Tuning an antibody against a KTSC domain

The surface this antibody covers is a helical face with an exposed tryptophan, bordered by a short loop and a strand bearing an arginine. It belongs to a KTSC domain-containing protein from Actinomycetota. The complexes are computer models, and every binding outcome is a prediction drawn from them.

Target sequence: MARPQGQPQMLPVDSSSIERIGYVGYDRELYIEFRNGRLYVYEGVPAWVHVELLQAGSRGSYLNTEIKPNHAYRHVT

Starting antibody Fv: VH: EVQLVESGGGLVQPGGSLRLSCAASGFTDDEYEDHWVRQAPGKGLEWVAYIEDYGKIISYADSVKGRFTISADTSKNTAYLQMNSLRAEDTAVYYCARYVFDIEVPHIKIYWGQGTLVTVSS VL: DIQMTQSPSSLSASVGDRVTITCRASQSVISLHAWYQQKPGKAPKLLIYSASRLGSGVPSRFSGSRSGTDFTLTISSLQPEDFATYYCQQNNDDSSTFGQGTKVEIK

Modelled complex:
Amino acid sequence: MARPQGQPQMLPVDSSSIERIGYVGYDRELYIEFRNGRLYVYEGVPAWVHVELLQAGSRGSYLNTEIKPNHAYRHVT
Amino acid sequence: EVQLVESGGGLVQPGGSLRLSCAASGFTDDEYEDHWVRQAPGKGLEWVAYIEDYGKIISYADSVKGRFTISADTSKNTAYLQMNSLRAEDTAVYYCARYVFDIEVPHIKIYWGQGTLVTVSS
Amino acid sequence: DIQMTQSPSSLSASVGDRVTITCRASQSVISLHAWYQQKPGKAPKLLIYSASRLGSGVPSRFSGSRSGTDFTLTISSLQPEDFATYYCQQNNDDSSTFGQGTKVEIK
Repeated sequence: MARPQGQPQMLPVDSSSIERIGYVGYDRELYIEFRNGRLYVYEGVPAWVHVELLQAGSRGSYLNTEIKPNHAYRHVT
Repeated sequence: EVQLVESGGGLVQPGGSLRLSCAASGFTDDEYEDHWVRQAPGKGLEWVAYIEDYGKIISYADSVKGRFTISADTSKNTAYLQMNSLRAEDTAVYYCARYVFDIEVPHIKIYWGQGTLVTVSS
Repeated sequence: DIQMTQSPSSLSASVGDRVTITCRASQSVISLHAWYQQKPGKAPKLLIYSASRLGSGVPSRFSGSRSGTDFTLTISSLQPEDFATYYCQQNNDDSSTFGQGTKVEIK
């Protein structure tokens, strides 16, 4: 199956620190756009982690406690 | 209505082979993982293997590595478990389970089939 | 592989009792954690996912919680239909592990 091209659809979320979230299931890449405009990609993120982030009471807290310590990431912009 | 139906179980001698199927119907286009889980008579649940919906990530329990192969045919919405070099301790009811990752109303749904019996005996 | 130590392996209780079952994971790793109910001759049924979230159609008397590597299923007021075997499960990318099960029997 061919690899999808480009960024995923970025969806706005209710968060004090996160502006938009996107996910590419094929590559297991989680895209986080912060309110300051910076875009980060977290690697190897399973689909269930993506759902847990979306349903978390504090998405910023979940990202910082459950995702950042366990996944490599890169700055895109 | 969603449904998972396992098939392919039966009686086989040690060293033999069987191929199990898990046919899925009624599912939406959400992302998912398909798992095989087995249960020996009178025993607890034992995870066997999973395959994610793109077929890129596959993992096996140590007890079956090298003998079992999980695969999928997305055009038929069916997952398979090819079981080779079967042993008496592989005797169990084999369930398939589908983990569905719904992002619109974020939650995880886990569906189970009815199970298919594999008996490995001389 | 991660080990899941579930306790107790069985318990006797009466209708209306509060029942608590625990699982301990051998390692603290990010994982999807679930609880299942299984009745004889039937497939497991999801009760709790993500440690504490109710599965679809699951009565609110069921609840789950996590403290570090300890995971707890609670039935706040046991009903006749709750006599069954319960399993915890821990899932990650590399493997999945079930606890050995807890049989809940009528006293």

Numbering is sequential along each chain. Antibody residues are marked heavy or light, and all others belong to the target. Each trial modifies the parent sequence, meaning the best design so far.

1. The substitution is heavy Gly55Ser, at a CDR-H2 position with no steady target contact. The predicted outcome for binding is a steep decline. The model cannot place the variant reliably, and the contacts offer no explanation.

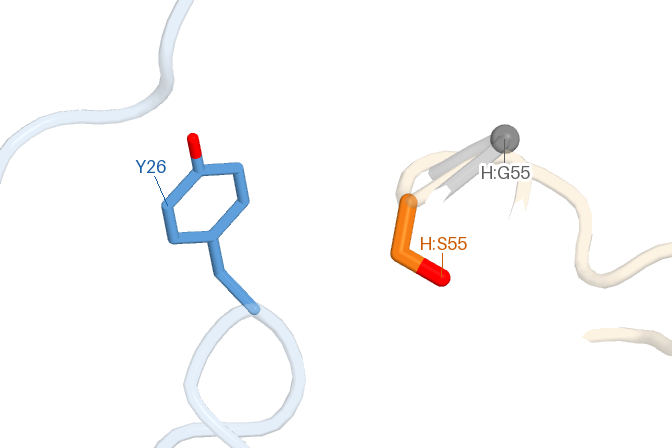
Heavy Gly55Ser near target Tyr26, with old side chains gray, new ones orange and target residues blue in all close-ups. Only one of the repeated predictions is pictured each time, with dashes for its possible hydrogen bonds; the text counts only contacts that most of the models share.

2. Heavy Ile108Phe alters a CDR-H3 residue resting on Trp48 and Val51, while light Asp93Arg replaces a salt-bridge partner of Arg28. The predicted effect on binding is severely detrimental. No dependable pose emerges. Arginine facing arginine should repel, and phenylalanine may crowd the helix, so either could be responsible.

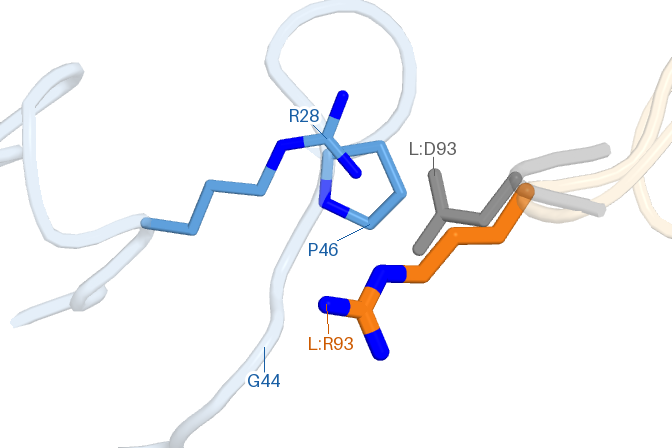
Light Asp93Arg overlaid on the parent pose, with target Arg28, Gly44 and Pro46.

3. Light Arg53Glu reverses the charge of a CDR-L2 residue that lies against Gln55 and hydrogen-bonds to its backbone. The modelled complex binds far less tightly than the parent, and its arrangement is uncertain. Glutamate cannot donate that hydrogen bond, and its charge may sit poorly near the target's Glu52.

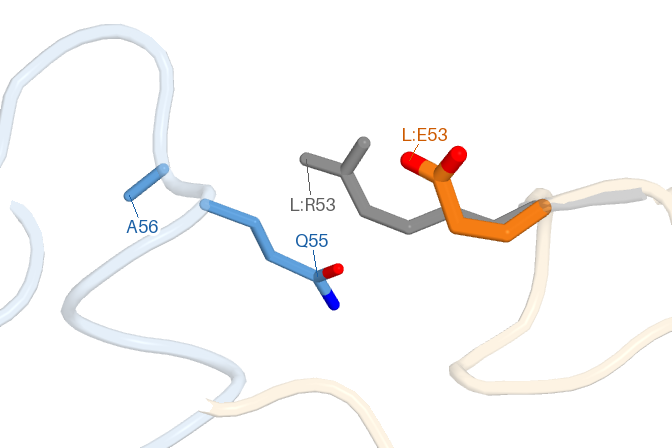
Light Arg53Glu overlaid on the parent pose, with target Gln55 and Ala56.

4. Heavy Ile57Gln puts a polar side chain where isoleucine leans on Arg28. Predicted binding is about on par with the parent, which is retained. Glutamine leans there too, suggesting that this contact does not need a strictly hydrophobic residue.

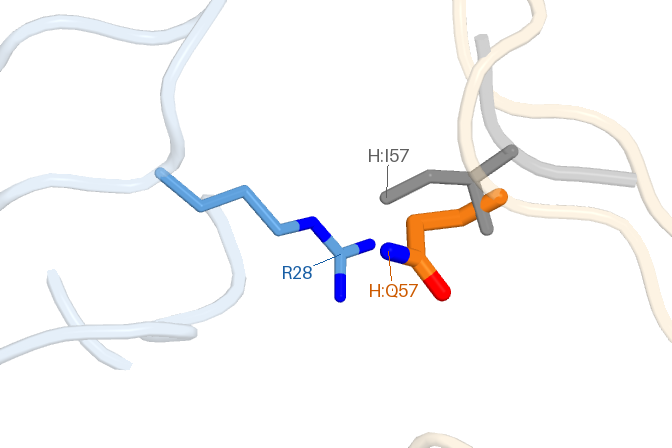
Heavy Ile57Gln beside target Arg28.

5. Heavy Tyr54Asp removes a ring that covers Met1, Gly25 and Tyr26, and heavy Ile57Thr shortens the residue against Arg28. Next to the parent, the variant is predicted to bind much worse. It finds no convincing pose. Both replacements are smaller and more polar, so lost nonpolar contact is a plausible cause.

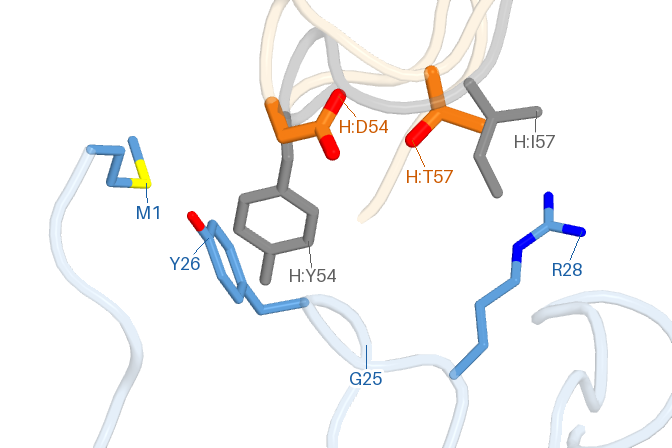
Heavy Tyr54Asp and Ile57Thr overlaid on the parent pose, with target Met1, Gly25, Tyr26 and Arg28.

6. Heavy Tyr54Asn changes the same ring, alongside light Tyr49Glu at a framework position that grazes Gln55. Swapping these in is expected to leave a much weaker binder. Its placement is unresolved. Asparagine may cover the Gly25–Tyr26 loop poorly, but the added acid near the helix could also be at fault.

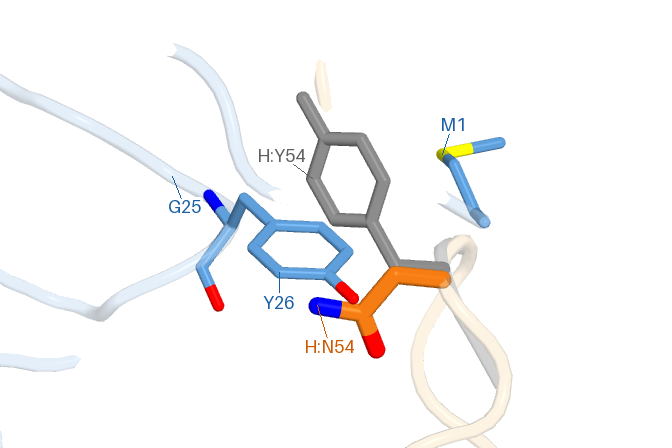
Heavy Tyr54Asn overlaid on the parent pose, with target Met1, Gly25 and Tyr26.

7. This trial combines heavy Tyr54Glu, again over that loop, with heavy Lys56Gly and light Ile30Leu. The lysine forms a salt bridge with Asp27 and both touches Tyr26 and bonds to its backbone, while the isoleucine meets Trp48 and Glu66. The computed outcome is a sharp decline in binding, without a trustworthy pose. Weakening the hold on the loop may explain it, though no substitution is isolated.

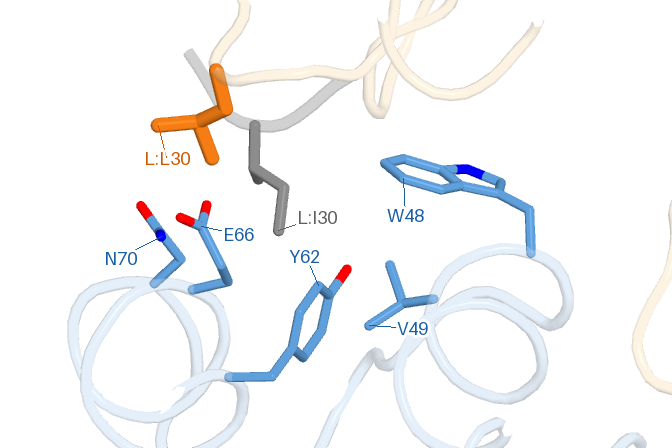
Light Ile30Leu overlaid on the parent pose, with target Trp48, Glu66 and Asn70.

8. Heavy His107Ser shrinks a CDR-H3 residue that only brushes Val51 and Gln55. The predicted effect on binding is favorable, and this becomes the parent sequence. Serine makes equally faint contact, so the interface does not explain the gain. Perhaps the antibody loop settles more easily.

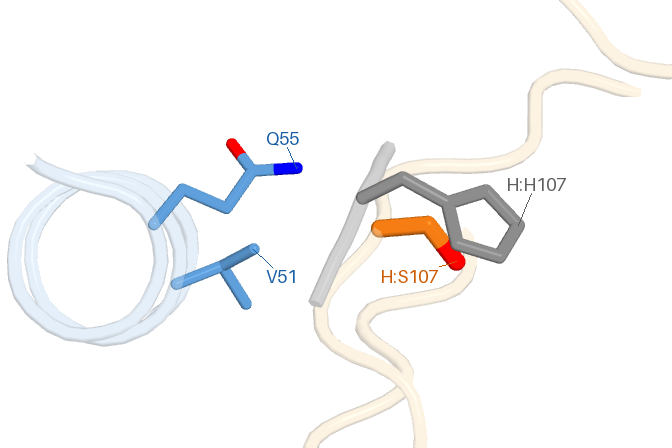
Heavy His107Ser near target Val51 and Gln55.

9. Heavy Tyr54Leu replaces the ring on Gly25 and Tyr26, together with heavy Gly55Ser at its noncontacting neighbor. The modelled complex binds more tightly than the parent, and both are carried forward. Leucine keeps the loop covered, and serine reaches Arg28. Heavy Glu52 takes over from heavy Glu33 in a salt bridge to Arg28 and bonds to the Ala47 backbone. Heavy Glu31 meets Tyr23, while heavy Lys56 leaves Tyr26. Since the serine fared badly in trial 1, its value apparently depends on the surrounding sequence.

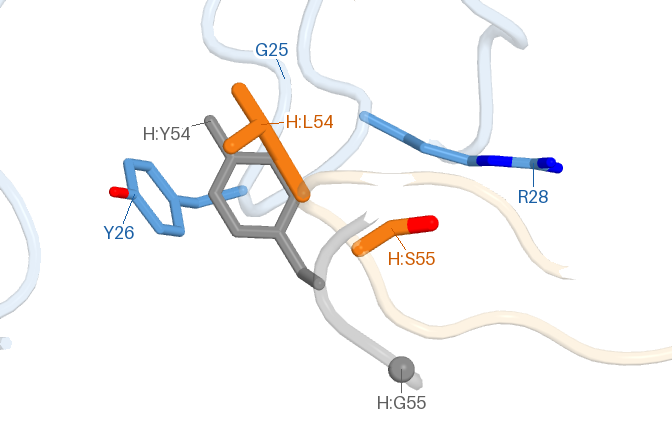
Heavy Tyr54Leu and Gly55Ser with target Gly25, Tyr26 and Arg28.

10. Heavy Phe101Tyr adds a hydroxyl to the CDR-H3 ring seated on Ala47, Trp48 and Val51. Predicted binding roughly matches the parent, which stays. Tyrosine keeps these contacts, although light Ile30 loses touch with Asn70. The ring seems to do the work, with little help from the hydroxyl.

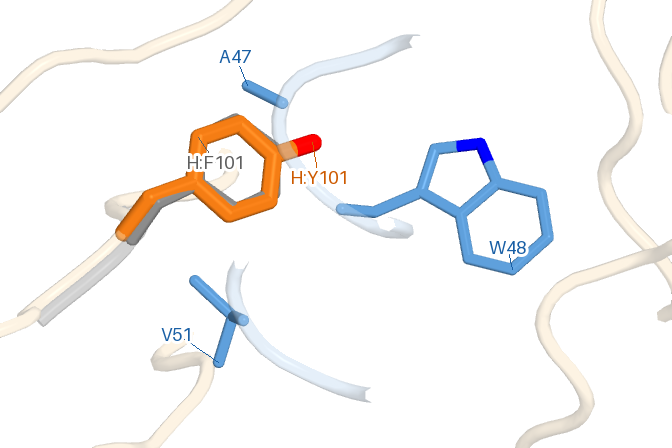
Heavy Phe101Tyr against target Ala47, Trp48 and Val51.

11. Heavy Ile103Met and Ile108Met replace branched side chains, the first on Leu54 and the second on Trp48 and Val51. Against the parent, the variant is computed to bind far worse. Heavy Met103 shifts to Ala47, His50 and Val51, and heavy Met108 adds Glu52. Light Asn91 meets Trp48, but heavy Glu31 leaves Tyr23. Flexible methionines may reach further yet fit the helix less snugly than isoleucines.

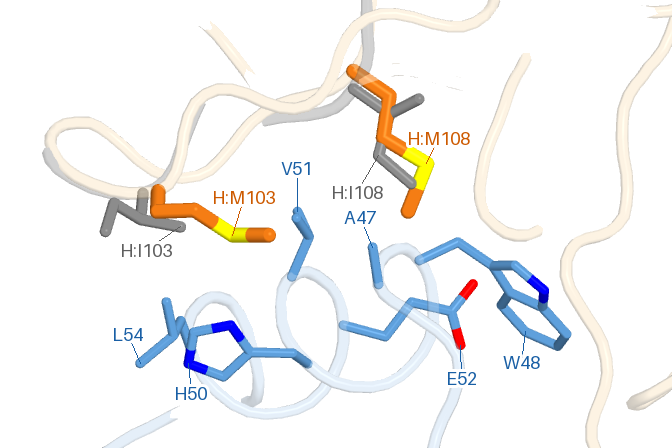
Heavy Ile103Met and Ile108Met with target Ala47, Trp48, His50, Val51, Glu52 and Leu54.

12. Heavy Ile57Tyr brings an aromatic ring to the position touching Arg28. The swap is expected to leave an about equally good binder, so the parent stands. Tyrosine maintains the contact, as glutamine did, which suggests a tolerant site.

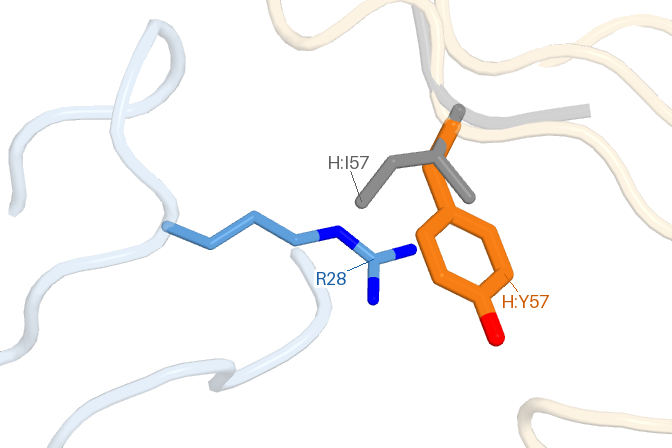
Heavy Ile57Tyr beside target Arg28.

13. Light Ser50His changes a residue that touches Glu52 and hydrogen-bonds to it and Gln55, while light Asn92Met alters one skimming Trp48. The predicted outcome is a large decline in binding. No reliable pose is found. Histidine may be too bulky for serine's place against the helix, though methionine could contribute.

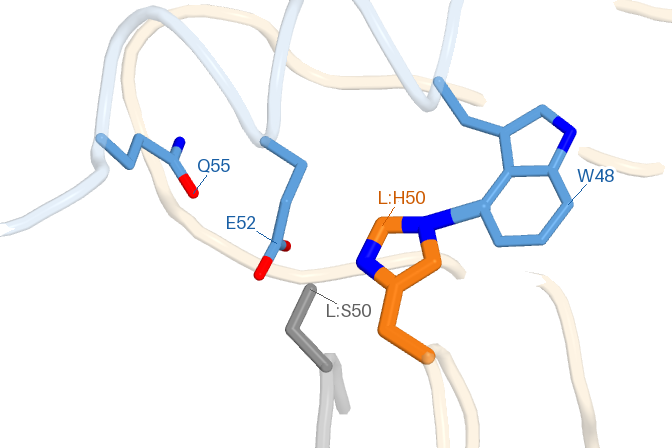
Light Ser50His overlaid on the parent pose, with target Trp48, Glu52 and Gln55.

14. Light Arg53Lys changes the residue that touches Gln55 and bonds to its backbone, and light Asn91His changes one at the fringe of Trp48. The computed effect on binding is favorable, giving a new parent sequence. Lysine stays against Gln55 without the bond, and histidine remains marginal. Packing is lost between heavy Ile108 and Trp48, light Ile30 and Asn70, and light Ser50 and Glu52. The contacts do not explain the gain, but alongside trial 3 it hints that positive charge matters more than the backbone bond.

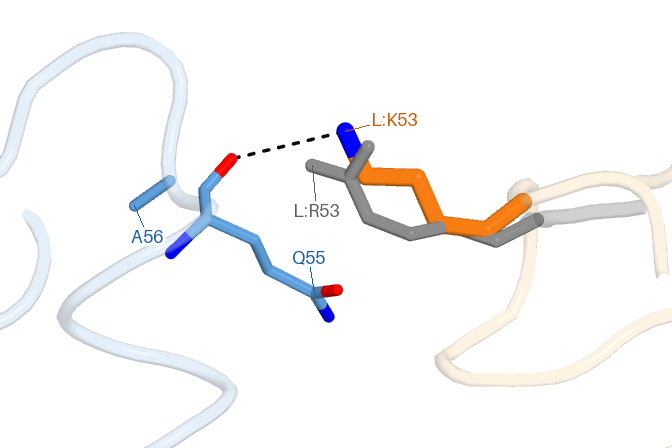
Light Arg53Lys near target Gln55 and Ala56.

15. Heavy Glu31Leu replaces an acid lying on Tyr23. With it come heavy Asp102Gly, which barely reaches Val51, and light Ser31Ala, at the edge of Trp48 and Glu52. The complex is predicted to bind more tightly than the parent, and all three are kept. Leucine stays on Tyr23, and the other two remain peripheral. Heavy Ile108 regains Trp48, while Gln55 trades its hydrogen bond to light Ser50 for bonds to light Tyr49 and the heavy Pro106 backbone. Shedding acids beside nonpolar surface may help, though the credit cannot be divided.

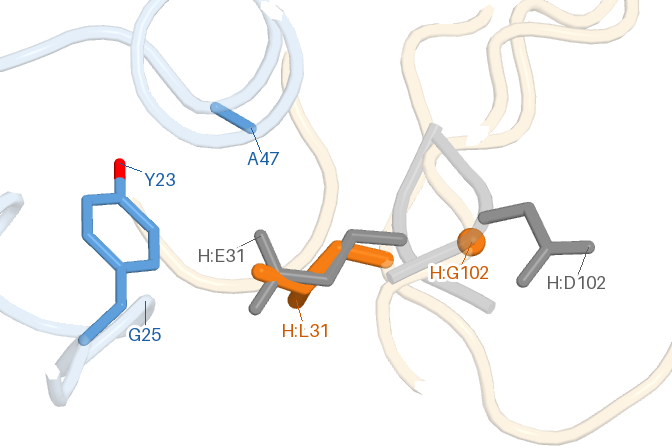
Heavy Glu31Leu and Asp102Gly with target Tyr23, Gly25 and Ala47.

16. Heavy Glu52Trp replaces the residue paired with Arg28 and bonded to the Ala47 backbone, while heavy Ile57Trp enlarges another Arg28 neighbor. Predicted binding is worse than the parent's. Heavy Trp52 lies across Gly25, Arg28 and Ala47 and bonds to the Gly25 backbone, and light Ile30 gains Trp48. However, the salt bridge is gone, heavy Trp57 hardly reaches Arg28, and heavy Ser55 loses it. The added bulk probably cannot make up for the charge pairing.

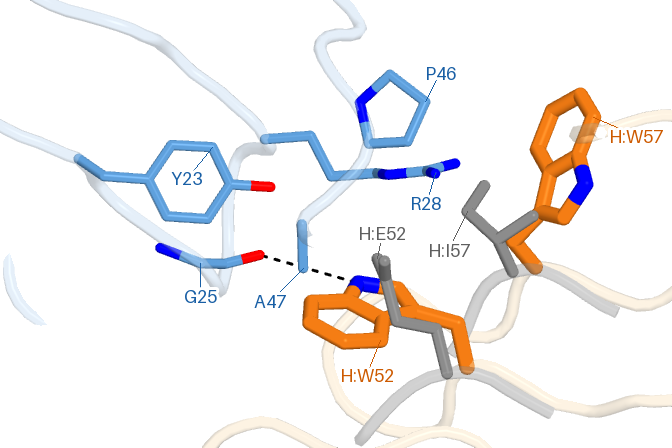
Heavy Glu52Trp and Ile57Trp with target Gly25, Arg28 and Ala47.

17. Heavy Pro106Asn replaces a proline that rests on Leu54 and Gln55 and bonds to the latter through its backbone. Next to the parent, the variant binds worse in the prediction. Asparagine touches both residues but bonds to the Leu54 backbone instead. Heavy Leu31 gains Ala47 and light Ser50 bonds to Gln55, while light Tyr49 loses Gln55 and heavy Ile108 loses Trp48. Proline's rigidity may help hold CDR-H3 in shape.

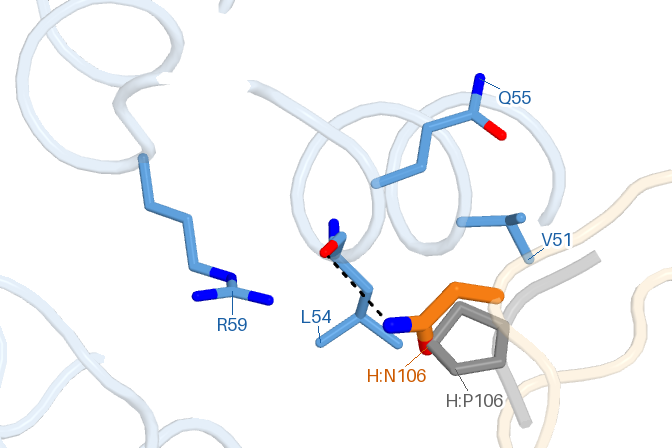
Heavy Pro106Asn with target Val51, Leu54 and Gln55.

The best design comes from trial 15. It carries heavy Glu31Leu, Tyr54Leu, Gly55Ser, Asp102Gly and His107Ser, plus light Ser31Ala, Arg53Lys and Asn91His. Its interface is modelled with confidence, and it is predicted to bind far better than the start.

Final sequence: VH: EVQLVESGGGLVQPGGSLRLSCAASGFTDDLYEDHWVRQAPGKGLEWVAYIEDLSKIISYADSVKGRFTISADTSKNTAYLQMNSLRAEDTAVYYCARYVFGIEVPSIKIYWGQGTLVTVSS VL: DIQMTQSPSSLSASVGDRVTITCRASQSVIALHAWYQQKPGKAPKLLIYSASKLGSGVPSRFSGSRSGTDFTLTISSLQPEDFATYYCQQHNDDSSTFGQGTKVEIK

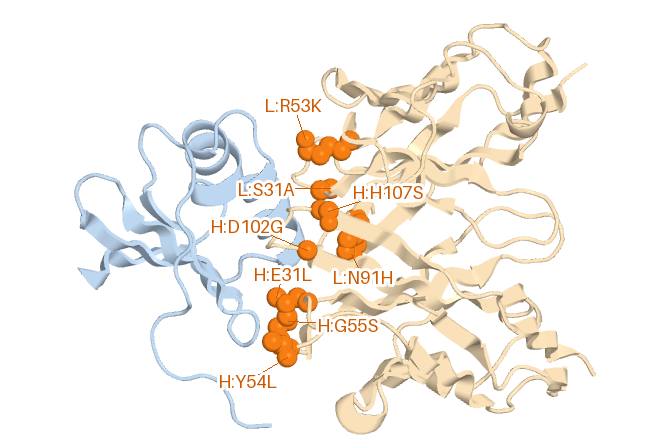
The final complex, with the target pale blue, the antibody pale orange and substituted side chains as orange spheres.

For this target, the predictions favor nonpolar cover along the helix from Ala47 to Leu54: an aromatic ring at heavy 101, isoleucines at heavy 103 and 108, proline at heavy 106 and leucine at light 32. They favor acids facing Arg28, at heavy 52 and light 93, while nearby heavy 57 accepts several side chains. Leucines at heavy 31 and 54 suit Tyr23 and the Gly25–Tyr26 loop. Around Glu52 and Gln55, the preference is for tyrosine at light 49, a small hydrogen-bonding residue at light 50 and a positive charge at light 53.

The predictions argue against an acid at light 53 and asparagine at heavy 106. Less firmly, because these were tested only in combinations, they disfavor acids or asparagine at heavy 54, methionines in place of the CDR-H3 isoleucines, bulk at light 50, and giving up either salt bridge to Arg28.